Tuning a minibinder against a bacterial tRNA methyltransferase

The target is a bacterial tRNA (guanine-N(7)-)-methyltransferase, an enzyme that methylates a guanine in transfer RNA. Its binding site is largely helical and rich in arginine and lysine, with tyrosines and leucines among them. All structures and binding effects described here are computed, not measured.

Target sequence: MSQESSSPKPSSFSLSEYHREYLRNLCRQNRTLFYSPLVWQFDPADTPLDPRALFAGRDRIFLEIGFGHGEVLEELVREHPRTGFVGLERRPARVRKALKRLHRLGGDNVRLIRVNLDLVEGPLFREGSFDEILINHPDPWPKRRHEHHRFFRRATVDWLARLLVPGGVVEVTSDQAEYFFHILHLFETDPRFASVLPPPLYTGQSVEGRPVSRFERKKRAAGIPVRLLRFVKM

The starting binder has 76 residues, forming two helices joined by an acidic loop.

Starting sequence: NDDIDDQIEIVKAQIKILDAAQDALLQKILEKDDDDDDDDDEDDKDLDRMDKKLEKEQFELYYRLYELKKERKEEE

Computed backbone of the complex, before any changes:
């Protein structure tokens, strides 16, 4: 009983087959909708994807989850030519806006995937693929009946831990106090993570050298606190 | 078993219908010319909600198809 309850399921025998059908349709849609070499074209049979092979020759690999309109991603790509970037976003209109920004840069150190992470139950990326993961303003779902839609749960932290290299960093920003402190609690209580920031383990101050989205600027201008946490995977 | 095969074909047909509906919705979303960076438009929120709903229903049909194929294999 105990070993069976703690054992991971074999990926080749589990629910991965219907997951592959979802990814196959997703890849077809993304190819048709965007017509861009900056959208990652892949065969679902080649999952888990290998960002390090994709960006061979780059020093670091960076993941942004929920890049929105791409303001932060654009600045990071422009400022860090030796870094490879992967961006994930669900909303197609946001992906289109981000592609317009990134095409103007002319670089090739970025790939985007339109994807709903709630529906990706198998490993999308190889473990240990990323040196840094950035998550800005995850959707808070403030009503209690909607909390099951929240991105951050204990399983999310497990997933991030598997994606990061040892010594890799996850950074989360939010203007939603209740959700932010829920997220902080998840990382603080996980022995695989240690805060980069000293107590109280977050900052409300702007960080020099980090891009700030238009969304964040509007919130700060309105007097709404925006908080940031950073944790290193041990 | 012919009953399981019939159910498989029904689900395949349902997937085809949902795929087409979702493709049409995604085109409608992208055909809206919106140079405003503001995502608060009520029409955009409605279309996003519909997209999420269709995507979830499609995923559930993929899962149902998998279950039927697994059941058929076990009866062989």

Each trial mutates the parent, meaning the best design so far, and is compared with it.

1. What happens when the binder's loop residue Asp39 goes to Gln? Result: Expected affinity is about the same. Asp39 hydrogen-bonds to target His69 and forms a salt bridge with Arg94, whereas neutral Gln only grazes His69. The binder's Asp38 gains a bridge to target Arg214, which may compensate. The parent stays.

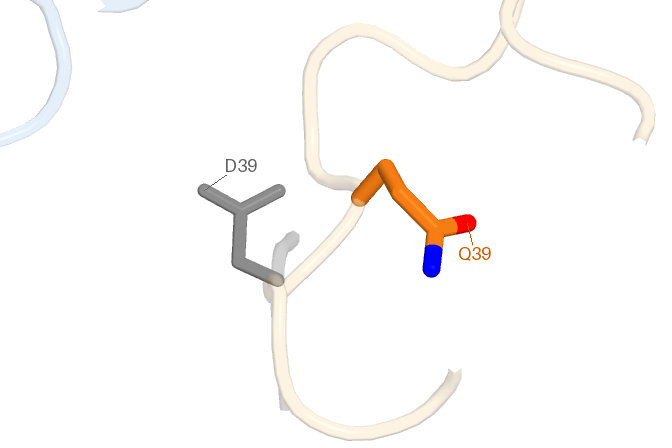
Asp39 to Gln, with the old binder overlaid on the new pose, the old side chain gray and the new orange; target residues, blue in these close-ups, are too distant to appear. These views use one predicted model apiece and draw its polar contacts as dashes; the text counts only contacts that most of the models share.

2. What about Asp51 to Phe, in the binder's second helix? Result: This mutation is expected to enhance affinity. A salt bridge with target Arg90 gives way to packing against Pro92 and Arg114. Proline's ring and arginine's flat end both make good surfaces for an aromatic group, which plausibly explains the gain. The pose also shifts: binder Ile29 reaches target Ala93, and Asp39 leaves His69 and Arg94. This design becomes the parent.

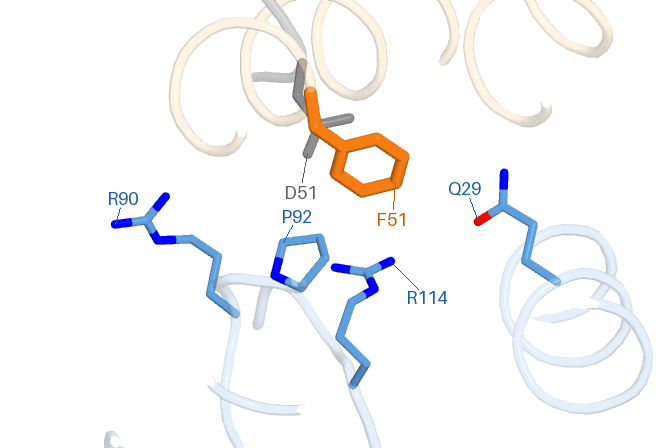
Asp51 to Phe, with target Gln29, Arg90, Pro92 and Arg114.

3. How do Leu30 to Met in the first helix and Glu55 to Phe in the second fare together? Result: A large reduction in affinity is expected. Met30 keeps contact with target Phe34 but trades Leu33 for Arg96. Phe55 still lies against target Tyr22 and Leu119, yet cannot make the glutamate's hydrogen bond to Tyr22 or its salt bridge with Arg114. Those polar losses may matter, though this pairing cannot separate the mutations. Neither is kept.

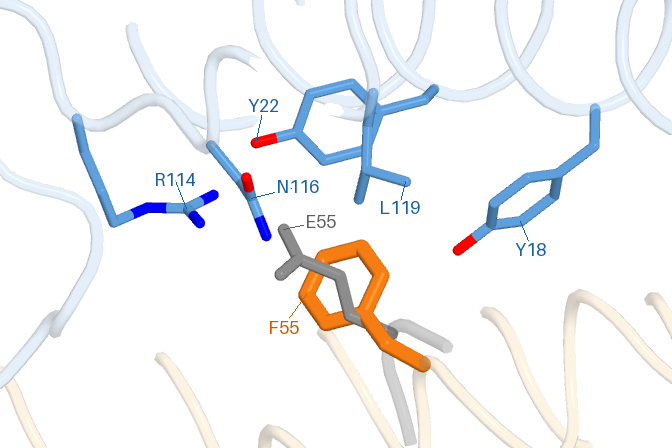
Glu55 to Phe, with target Tyr18, Tyr22, Arg114, Asn116 and Leu119.

4. What does Gln22 to Trp do in the binder's first helix? Result: It is expected to reduce affinity sharply. Gln22 hydrogen-bonds to target Asn25 and Gln29, while Trp merely rests against Gln29. Nearby, binder Leu26 loses its hold on target Gln29 and Pro92. A bulky ring seems a poor substitute for an amide among these polar partners, and Gln22 stays.

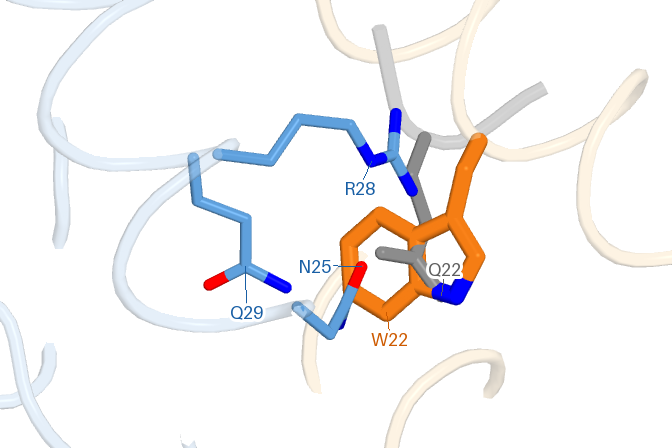
Gln22 to Trp, with target Asn25, Arg28 and Gln29.

5. What follows from Leu30 to Ser, paired with Asp35 to Ser in the loop? Result: Expected affinity falls. Ser30 contacts target Arg96 in place of the hydrophobic Leu33 and Phe34. Asp35 only brushes target Lys100, and its replacement makes no lasting contact. Lost leucine packing is the likelier cause, though it is not tested alone. The parent is retained.

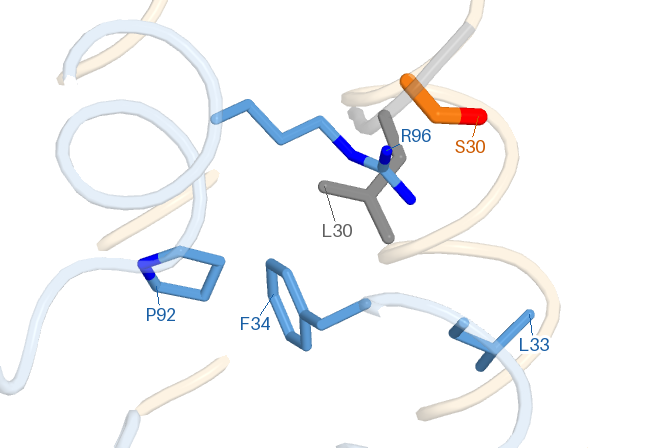
Leu30 to Ser, with target Leu33, Phe34, Pro92 and Arg96.

6. And Leu30 to Gln, with Asp34 to Tyr in the loop? Result: The pair is expected to reduce affinity greatly. Gln30 keeps target Leu33 and adds a backbone hydrogen bond to Arg96, but loses Phe34. Tyr34 spreads across target Ala93, Arg96 and Lys97, giving up the aspartate's salt bridge with Arg96. The new contacts apparently fail to repay the losses, and both mutations are dropped.

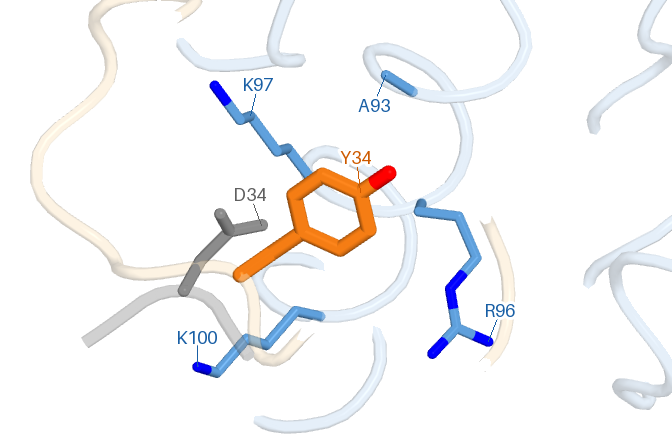
Asp34 to Tyr, with target Ala93, Arg96, Lys97 and Lys100.

7. Does Gln27 to Arg, in the first helix, make a difference? Result: Little change in affinity is expected. The longer side chain settles against target Leu33, which Gln27 only skims. In the binder's loop, Asp36 gains a salt bridge with target Arg104 as Asp37 loses one with Arg101. Position 27 looks peripheral, and the parent stands.

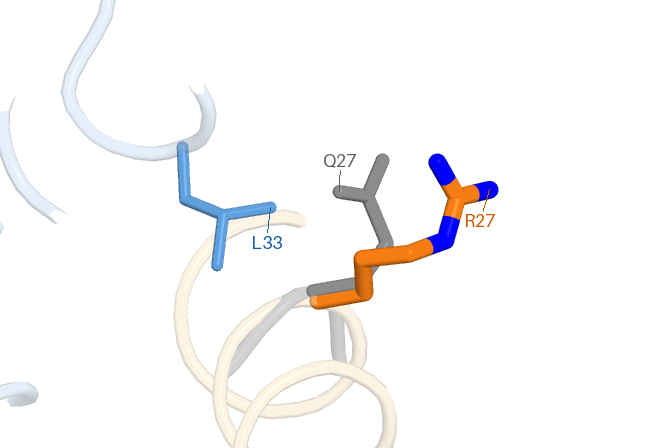
Gln27 to Arg, beside target Leu33.

8. What comes of Leu26 to Gly together with Leu30 to Gly? Result: These first-helix mutations are expected to reduce affinity. The leucines jointly cover target Gln29, Leu33, Phe34 and Pro92, whereas the glycines make only faint contact with Leu33 and Arg96. Glycine offers no side chain to bury and tends to destabilize helices, so either effect could contribute. Both leucines remain.

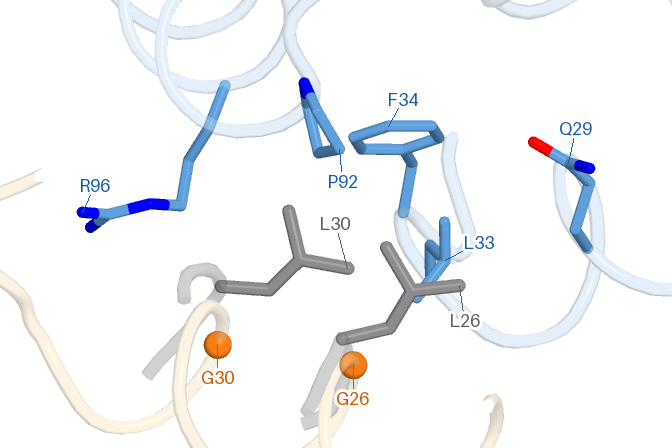
Leu26 to Gly and Leu30 to Gly, with target Gln29, Leu33, Phe34, Pro92 and Arg96.

9. How does Tyr63 to Phe play out in the second helix? Result: Affinity is expected to hold roughly steady. Either ring sits against target Tyr18, suggesting that the binder's hydroxyl contributes little. The parent keeps Tyr63.

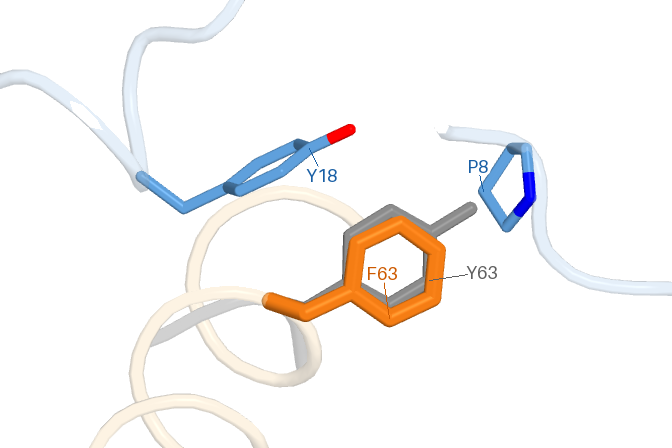
Tyr63 to Phe, with target Pro8 and Tyr18.

10. What is the effect of Glu55 to Ser on its own? Result: Expected affinity drops steeply. Glu55 lies against target Tyr22 and Leu119, hydrogen-bonds to Tyr22 and pairs with Arg114. Serine holds none of these contacts, and binder Gln58 also loses its bond to target Asn25. Together with the Phe variant in trial 3, this suggests the position needs both reach and a polar, preferably acidic, tip. Glu55 stays.

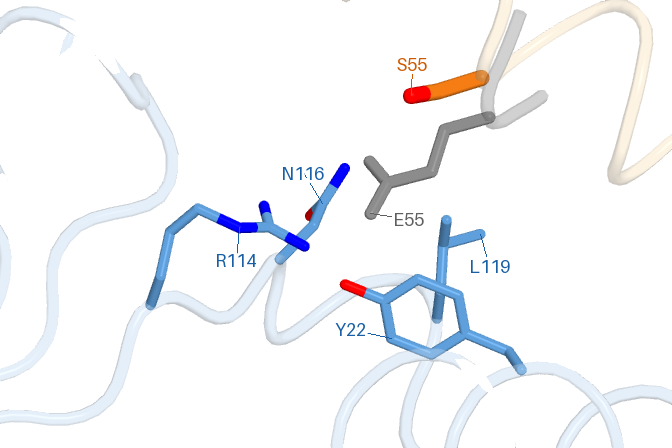
Glu55 to Ser, with target Tyr22, Arg114, Asn116 and Leu119.

11. What about Gln58 to Leu and Phe59 to Leu, neighbors in the second helix? Result: A reduction in affinity is expected. Leu58 cannot hydrogen-bond to target Asn25 as the glutamine does. Leu59 retains target Tyr18 and Leu119 but loses the phenylalanine's contacts with His19 and Tyr22. Either loss could be responsible, and the parent is unchanged.

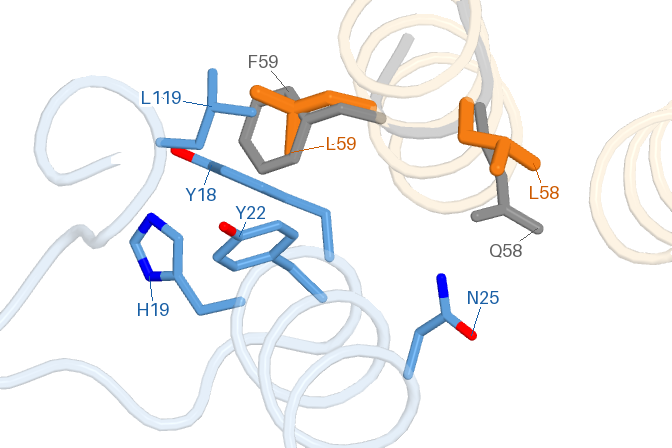
Gln58 to Leu and Phe59 to Leu, with target Tyr18, His19, Tyr22, Asn25 and Leu119.

12. Where do Asp34 to Ser in the loop and Lys73 to Asp in the second helix lead? Result: They are expected to leave affinity much as it is. Ser34 gives up the salt bridge with target Arg96 and uses its side chain to hydrogen-bond to Lys100. Asp73 meets target Phe13, where the lysine has no stable partner. The Asp34 bridge thus seems dispensable, at least in this pairing. Neither mutation is carried forward.

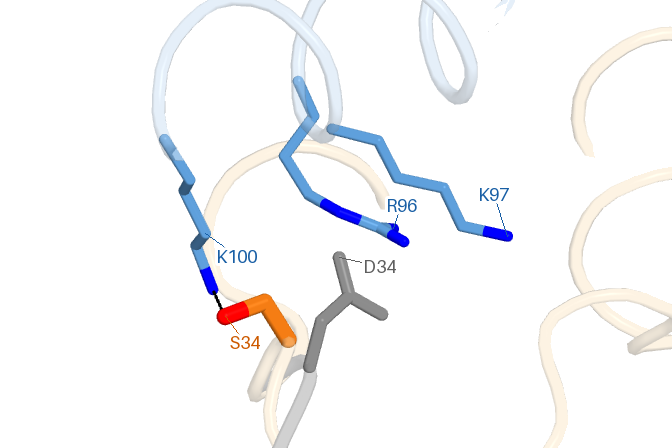
Asp34 to Ser, with target Arg96, Lys97 and Lys100.

13. How does the binder respond to Leu26 to Ala in the first helix plus Asp48 to Leu in the second? Result: Affinity is expected to be greatly reduced. Ala26 still reaches target Leu33 but not Gln29 or Pro92. Leu48 stays against target Arg91 and loses the aspartate's hydrogen bond to the Ala93 backbone. The pose shifts too, perhaps because both helices lose a foothold. The parent stays.

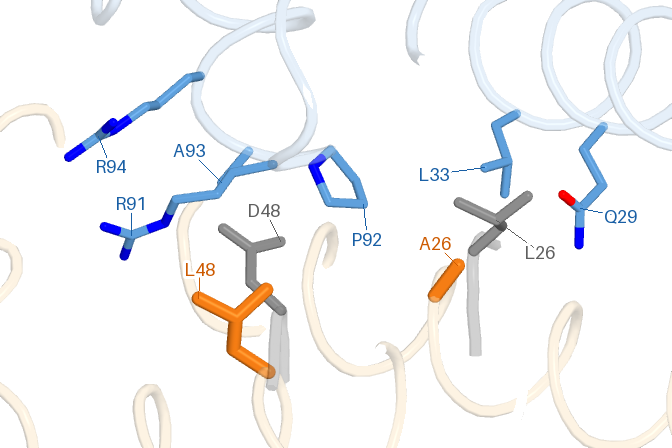
Leu26 to Ala and Asp48 to Leu, with target Gln29, Leu33, Arg91, Pro92, Ala93 and Arg94.

14. What does Lys32 to His do in the loop? Result: No clear change in affinity is expected. Lys32 lies against target Arg96, putting like charges close together, while His makes no persistent contact. Any relief from repulsion may be offset by lost packing, including that of binder Ile29 against target Pro92 and Ala93. Lys32 is retained.

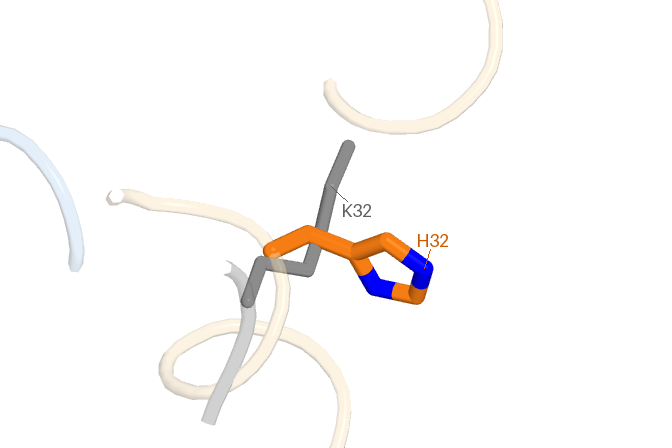
Lys32 to His, with the old binder overlaid on the new pose and no target residue near enough to draw.

15. And Ile29 to Phe in the first helix, with Lys32 to Glu? Result: Expected affinity is far lower. Phe29 keeps target Pro92 and a backbone hydrogen bond to Arg96, but loses Ala93. Glu32 hardly meets Arg96 despite its complementary charge, and binder Asp44 loses its salt bridge to that arginine. The contacts do not clearly explain so large a drop. Both mutations are discarded.

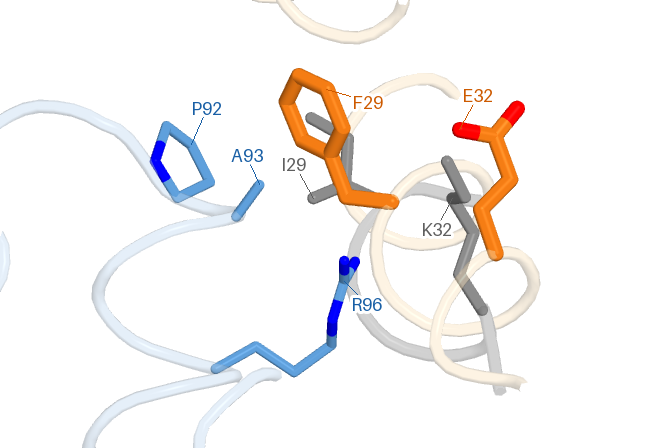
Ile29 to Phe and Lys32 to Glu, with target Pro92, Ala93 and Arg96.

16. What happens with Asp39 to Glu in the loop and Lys52 to Asp in the second helix? Result: The combination is expected to enhance affinity. Position 52 turns a like-charge encounter with target Arg90 into a salt bridge, although binder Lys56 now approaches that arginine. In the parent, Asp39 bridges target Arg214 and Lys218 and makes a backbone hydrogen bond to Lys97. Glu39 loses the Lys97 bond but lies against Arg214 and Lys218, keeping the Lys218 bridge while binder Asp38 takes over the one to Arg214. The charge reversal is an appealing explanation, but neither mutation is tested alone. Both are kept.

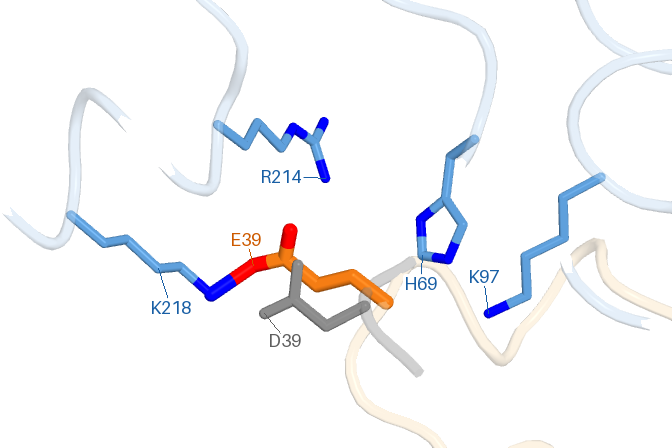
Asp39 to Glu, with target His69, Lys97, Arg214 and Lys218.

The best design overall carries Asp39 to Glu, Asp51 to Phe and Lys52 to Asp. Its interface is confidently modelled, and it is expected to bind more tightly than the starting design.

Final sequence: NDDIDDQIEIVKAQIKILDAAQDALLQKILEKDDDDDDEDDEDDKDLDRMFDKLEKEQFELYYRLYELKKERKEEE

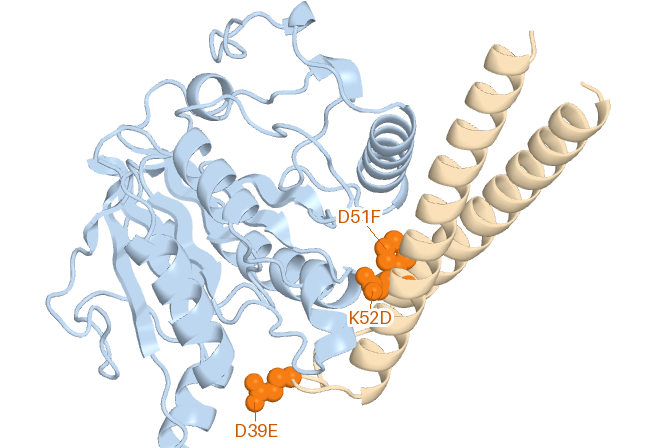
The final complex, with the target pale blue, the binder pale orange and the side chains that differ from the start as orange spheres.

What does this target want from a binder? In the first helix, the predictions favor an amide at 22 for target Asn25 and Gln29, and aliphatic side chains at 26, 29 and 30 over Leu33, Phe34, Pro92 and Ala93. Support for the aliphatic positions comes only from paired mutations.

In the second helix, they favor an aromatic ring at 51 against target Pro92 and Arg114, and glutamate at 55 for Tyr22 and Arg114. Paired trials also point to aspartates at 48 and 52, facing target Ala93 and Arg90, and to Gln58 and Phe59 near Asn25 and the tyrosines. An acidic loop complements the basic surface, though its individual salt bridges often look interchangeable.

The predictions argue against bulk at 22, a short or nonpolar side chain at 55, and replacing the leucines at 26 and 30. A positive charge facing target Arg90 is probably also best avoided.